The target is a Mor transcription activator family protein from the Burkholderia cepacia complex: MNLKEVEYLLPRSALTLIAVVGLPATTQLVTKMAGVVFPIPKRKHRAGEARYEELAECVGVEAADSLCYHFGGEILEIPICKAALRELRDREIRSDFDSITKEFSARHAWSKLAIKYHLTSRQIRRILDEPVKLEKEASQLPLI

The starting binder is a nanobody, numbered sequentially rather than by an antibody scheme: EVQLVESGGGLVQAGGSLRLSCVASGIDLEDYTNAWYRQPPGNERDWVATIFSSFTLYADSVKGRFTVSRDNAKNTLYLQMNSLEPEDTATYYCWDFDNKIWGQGTLVTVSS

The site is mostly helical. A largely nonpolar stretch of the target, Leu15 to Pro24, lies between Lys4 and Glu7 on one side and Glu62, Tyr69 and His70 on the other. All structures and binding effects here are computed, not measured.

The binder's Phe97, in CDR3, rests against target Val20, Val21 and Gly22. Is F97A a gain-of-affinity mutation?

No, predicted affinity falls sharply, and the starting design remains the incumbent, or best so far. The variant has no reliable placement, probably because a methyl group cannot cover the nonpolar surface the ring did.

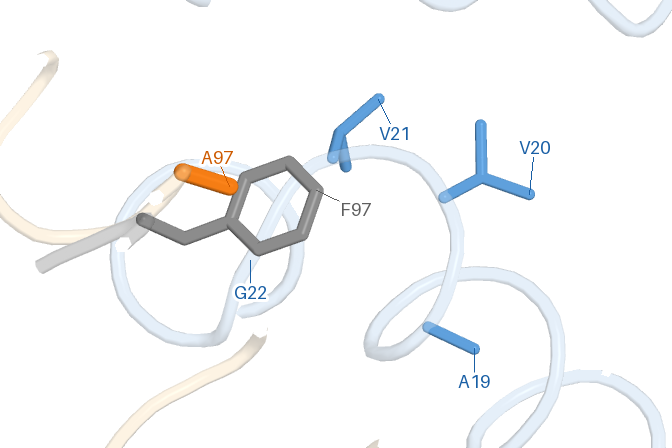
F97A beside target Ala19, Val20, Val21 and Gly22, with the old side chain gray, the new one orange and target residues blue. Throughout, dashed lines are the polar contacts of just the one model drawn; some don't hold up in repeat predictions, and the text doesn't count them.

Tyr32 in CDR1 grazes target Lys4, while Leu57 in CDR2 lies against target Thr16 and Ala19. Is Y32D/L57N a help, a hindrance or neither?

A major hindrance to predicted binding, leaving the pose uncertain. Losing leucine's nonpolar packing is a plausible cause, but the two mutations cannot be judged separately.

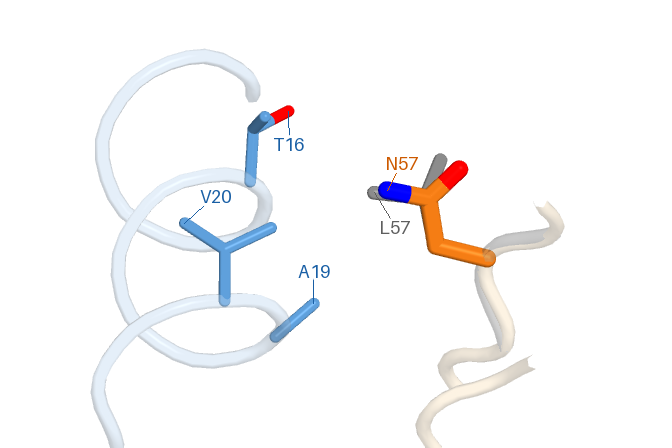
L57N, laid onto the incumbent's pose, near target Thr16, Ala19 and Val20.

Thr33 in CDR1 touches target Ile18. Does T33N improve binding over the incumbent?

No, modelled binding declines steeply, with no dependable pose. Threonine's compact, branched shape may fit against isoleucine in a way that the more polar asparagine cannot.

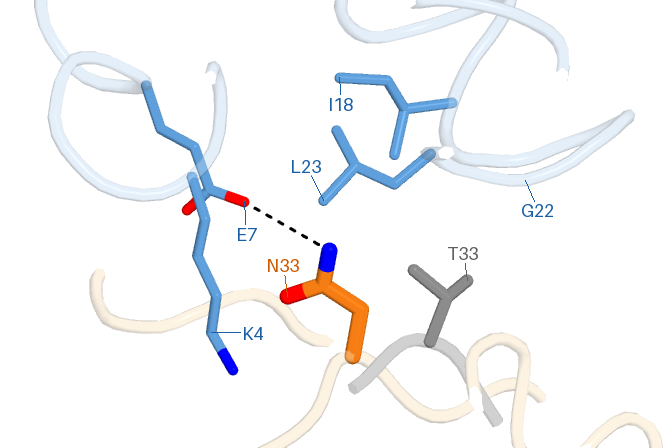
T33N near target Ile18, Gly22 and Leu23.

Phe55 in CDR2 sits on target Leu15 and Thr16. Does F55W raise affinity?

No, it reduces predicted affinity, and the binder's placement becomes unclear. Tryptophan is still aromatic, so the size or shape of the ring probably matters here.

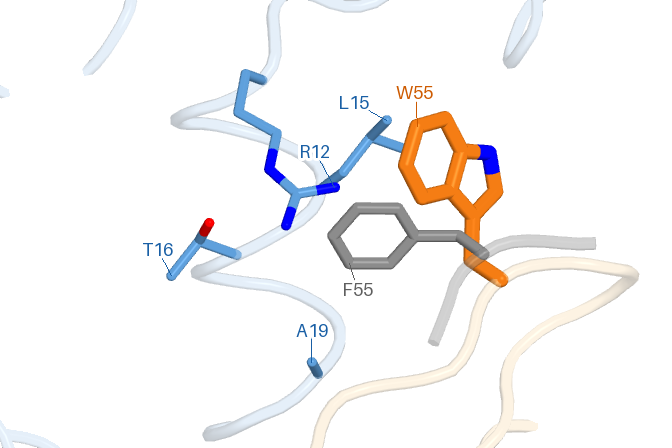
F55W near target Arg12, Leu15, Thr16 and Ala19.

Ser53 in CDR2 hydrogen-bonds to target Glu7. Does S53N help binding, hinder it or do neither?

It helps in the prediction, and this variant becomes the incumbent. Asn53 keeps a hydrogen bond to Glu7 and also nestles against target Lys4 and Glu7. Its longer side chain seems to add contact while still offering the carboxylate a donor.

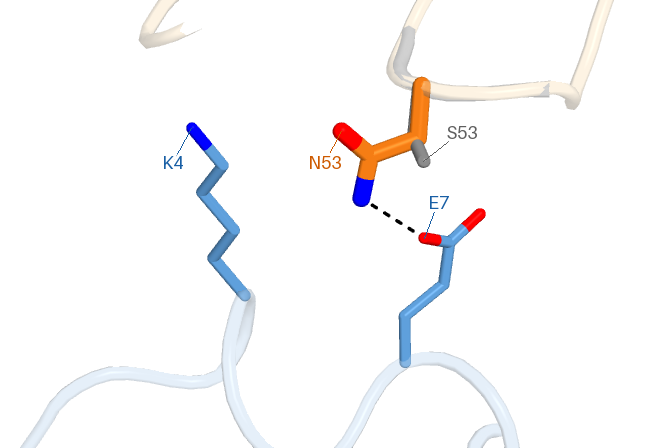
S53N beside target Lys4 and Glu7.

In this incumbent, the binder's Phe55 contacts target Arg12, Leu15 and Ala19. Does the F55E variant bind better?

No, computed binding is far weaker, and no clear pose emerges. Glutamate might look like a partner for Arg12, but it probably sacrifices the ring's packing and puts a charge beside nonpolar residues.

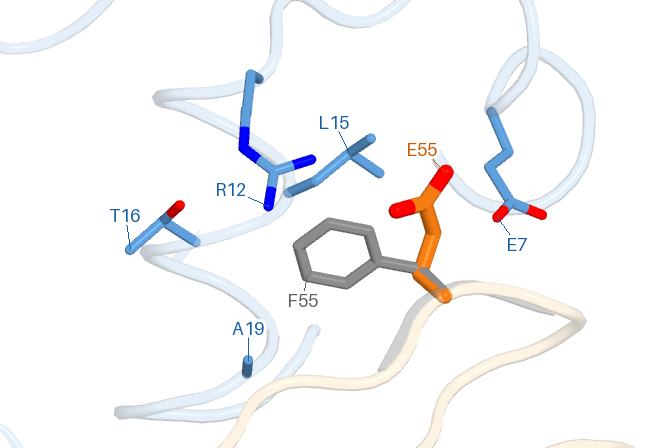
F55E, laid onto the incumbent's pose, near target Arg12, Leu15 and Ala19.

Ser54 in CDR2 only brushes target Glu7. Is S54G an affinity gain?

No, expected affinity drops greatly, and the pose is unresolved. So faint a contact hardly explains this. Glycine may loosen the loop that positions the neighbouring interface residues.

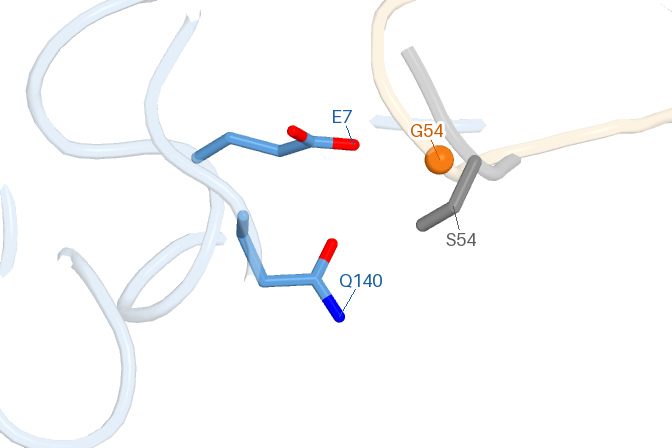
S54G with target Glu7 and Gln140.

Glu30 in CDR1 makes a backbone hydrogen bond to target Lys4. Thr50 in CDR2 touches target Ala19 and hydrogen-bonds to its backbone. What is the verdict on E30W/T50V: help, hindrance or neither?

A large predicted hindrance, with no trustworthy pose. Valine has threonine's shape but lacks the hydroxyl for that bond, although the bulky Trp30 could also be responsible.

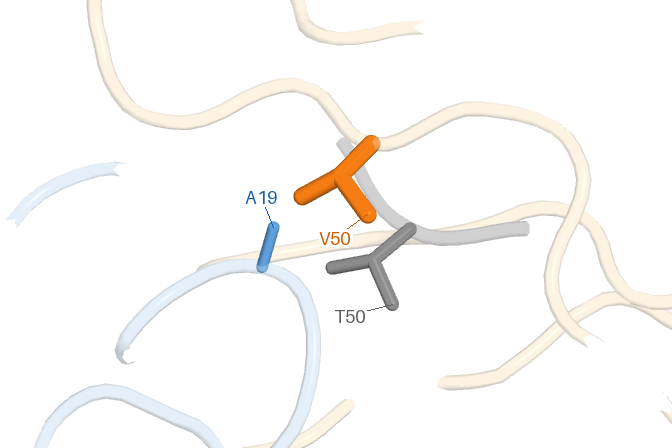
T50V beside target Ala19.

The binder's Thr50 bonds to target Ala19, and its Phe55 covers target Arg12, Leu15 and Ala19. Does T50S/F55Q improve on the incumbent?

No, modelled binding declines severely, and the placement is uncertain. Serine keeps the hydroxyl but drops a methyl, while glutamine replaces a ring with a polar chain. Either loss of nonpolar surface may contribute.

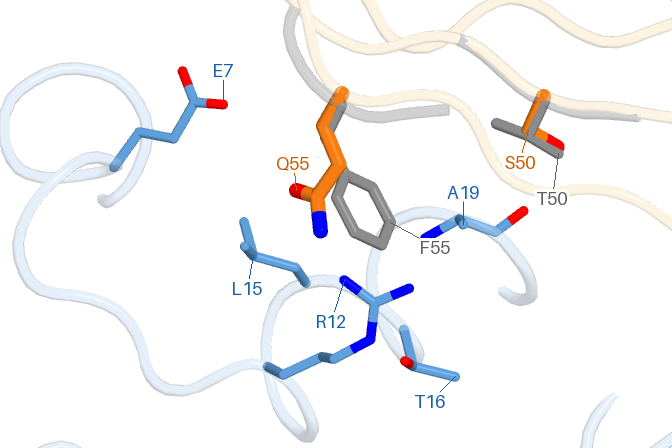
T50S/F55Q, laid onto the incumbent's pose, near target Arg12, Leu15 and Ala19.

The binder's Thr33 now makes only light contact with target Ile18 and Leu23. Does T33G increase affinity?

No, predicted affinity is much lower, without a settled pose. Together with T33N, this suggests that threonine's particular shape supports the local fit or the loop's conformation, even when it touches little.

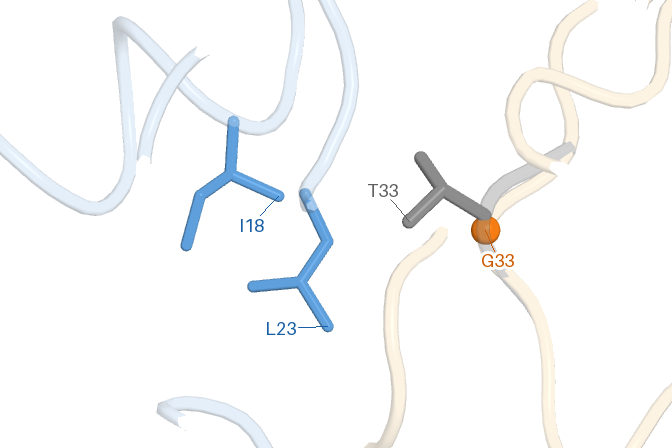
T33G near target Ile18 and Leu23.

F55L puts an aliphatic side chain where the binder's ring meets target Arg12, Leu15 and Ala19. Is it a help, a hindrance or neither?

A strong hindrance to computed binding, and the variant cannot be placed reliably. Hydrophobicity alone appears insufficient. Since tryptophan also loses, this surface seems to suit a flat ring of phenylalanine's size.

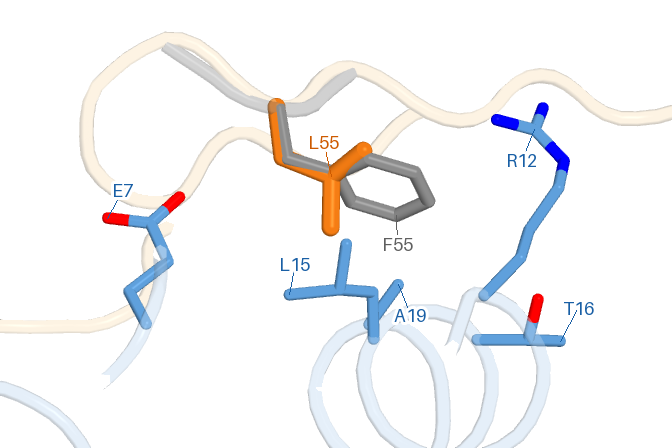
F55L, laid onto the incumbent's pose, near target Arg12, Leu15 and Ala19.

The binder's Tyr32 scarcely reaches target Lys4. Does the Y32P variant bind better than the incumbent?

No, predicted binding is far poorer, with the pose in doubt. The contact offers little explanation. Proline restricts the backbone and removes its amide hydrogen, which may distort CDR1 next to Thr33.

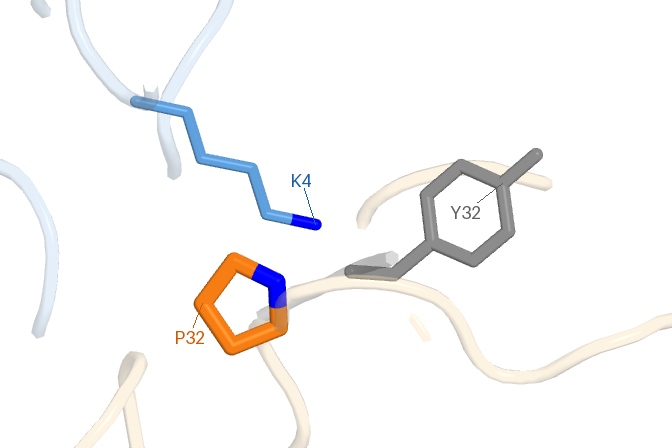
Y32P, laid onto the incumbent's pose, near target Lys4.

The incumbent's Phe97 lies across target Ala19, Val20, Val21 and Gly22. Is F97W a gain-of-affinity mutation?

Yes, predicted affinity improves greatly, and F97W joins S53N in the incumbent. Trp97 no longer lies on Ala19 but retains the rest of that patch and reaches target Glu62, Ala63 and Ser66. The larger ring probably bridges the two helical segments, consistent with the loss on shrinking it to alanine.

Elsewhere, binder Thr33 settles against target Ile18 and Gly22, and framework Trp47 gains a backbone hydrogen bond to target Tyr69. Binder Phe52 loses contact with target Leu15.

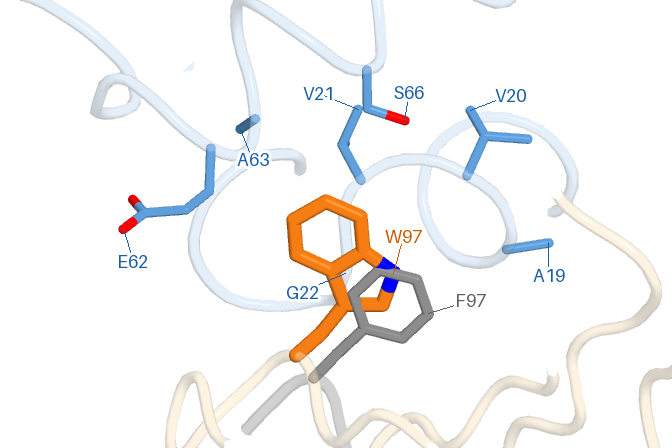
F97W among target Val20, Val21, Gly22, Glu62, Ala63 and Ser66.

In CDR2, Phe52 meets target Lys4, Glu7, Ile18 and Leu23, while Ser54 skims Glu7. Does F52W/S54T help, hinder or do neither?

It helps modelled binding, and both mutations enter the incumbent. Trp52 keeps the old contacts and adds target Leu3, Leu10 and Leu15. Thr54 makes backbone and side-chain hydrogen bonds with Glu7. Binder Thr33 and Asn53 also gain hydrogen bonds to the backbones of target Leu23 and Lys4, respectively. Fuller packing among the leucines and firmer polar anchoring may both contribute, but neither mutation is tested alone.

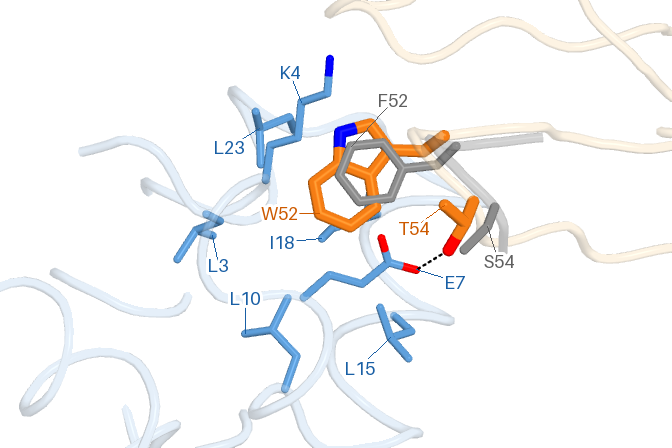
F52W/S54T among target Leu3, Lys4, Glu7, Leu10, Leu15, Ile18 and Leu23.

Asn34 in CDR1 has no lasting contact with the target, and Asp98 in CDR3 leans on target Pro24. Does N34L/D98E improve binding?

No, predicted binding is on a par, so the incumbent stays. Leu34 remains disengaged and Glu98 still touches Pro24, suggesting that either acidic side chain can supply this contact.

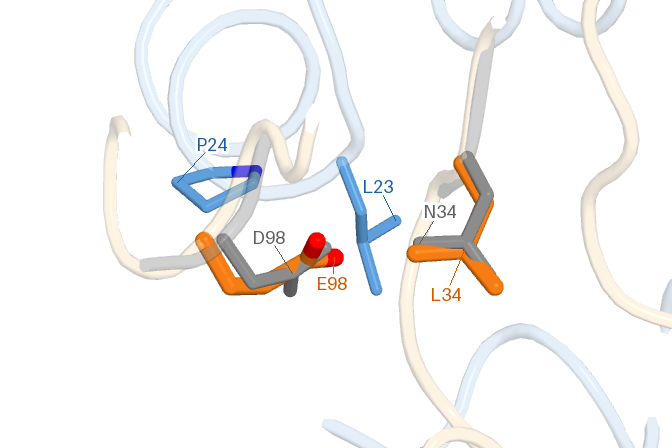
N34L/D98E with target Leu23 and Pro24.

The binder's Tyr32 now makes no consistent target contact, while its Asp98 adjoins target Pro24. Does Y32S/D98E bring an affinity gain?

No, expected affinity is essentially unchanged, and neither mutation is kept. Ser32 does not engage the target, and Glu98 preserves the Pro24 contact. The tyrosine ring seems dispensable in this background, so the earlier losses may reflect proline's geometry, aspartate's charge or the accompanying L57N.

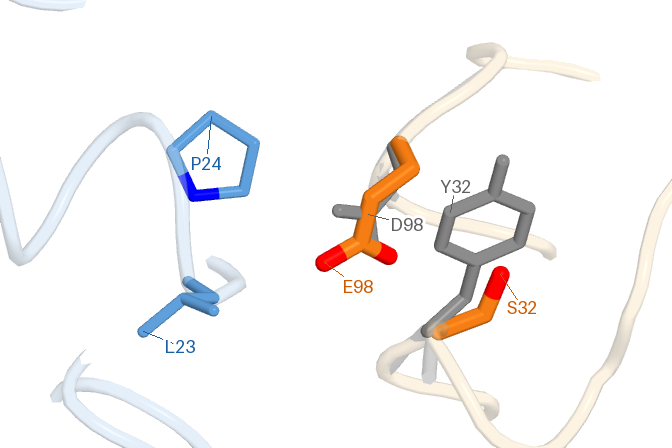
Y32S/D98E with target Leu23 and Pro24.

The best design overall carries F52W/S53N/S54T/F97W. Its interface is confidently modelled, and it is predicted to bind far better than the start. Its sequence is: EVQLVESGGGLVQAGGSLRLSCVASGIDLEDYTNAWYRQPPGNERDWVATIWNTFTLYADSVKGRFTVSRDNAKNTLYLQMNSLEPEDTATYYCWDWDNKIWGQGTLVTVSS

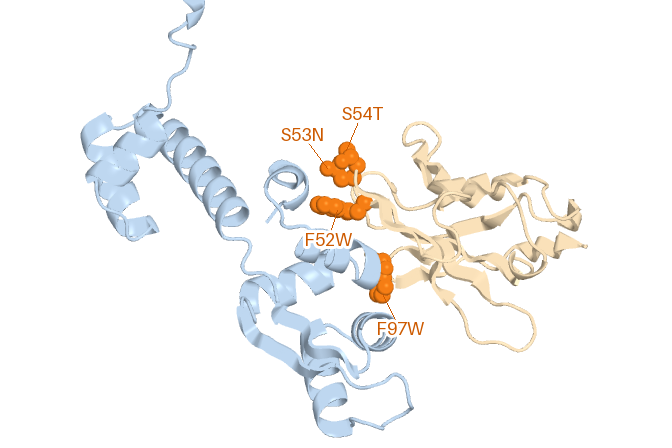
The final complex, with the target pale blue, the binder pale orange and the side chains of F52W/S53N/S54T/F97W as orange spheres.

Against this target, the predictions favor aromatic rings sized to each patch. On the binder, that means tryptophan at 97 to span target Val20 to Gly22 and the Glu62 helix, and phenylalanine at 55 against target Arg12, Leu15 and Ala19. Tryptophan at 52, among the target's leucines, is favored as a pair with threonine at 54, which joins Asn53 in hydrogen-bonding to target Glu7.

The favored design also retains Thr33 and Thr50, small hydroxyl-bearing residues that bond to the target's backbone, and nonpolar Leu57, though Thr50 and Leu57 are changed only in double variants. Around the edge, and untested by mutation, binder Asp31 and Lys100 form salt bridges with target Lys4 and Glu62, respectively, while framework Asp46 and Trp47 engage target Tyr69.

The predictions disfavor cutting binder position 97 down to alanine, replacing Phe55 with a larger, aliphatic or charged side chain, exchanging Thr33 for asparagine or glycine, and placing glycine at 54 or proline at 32, where a faint contact may conceal a role in shaping the loop.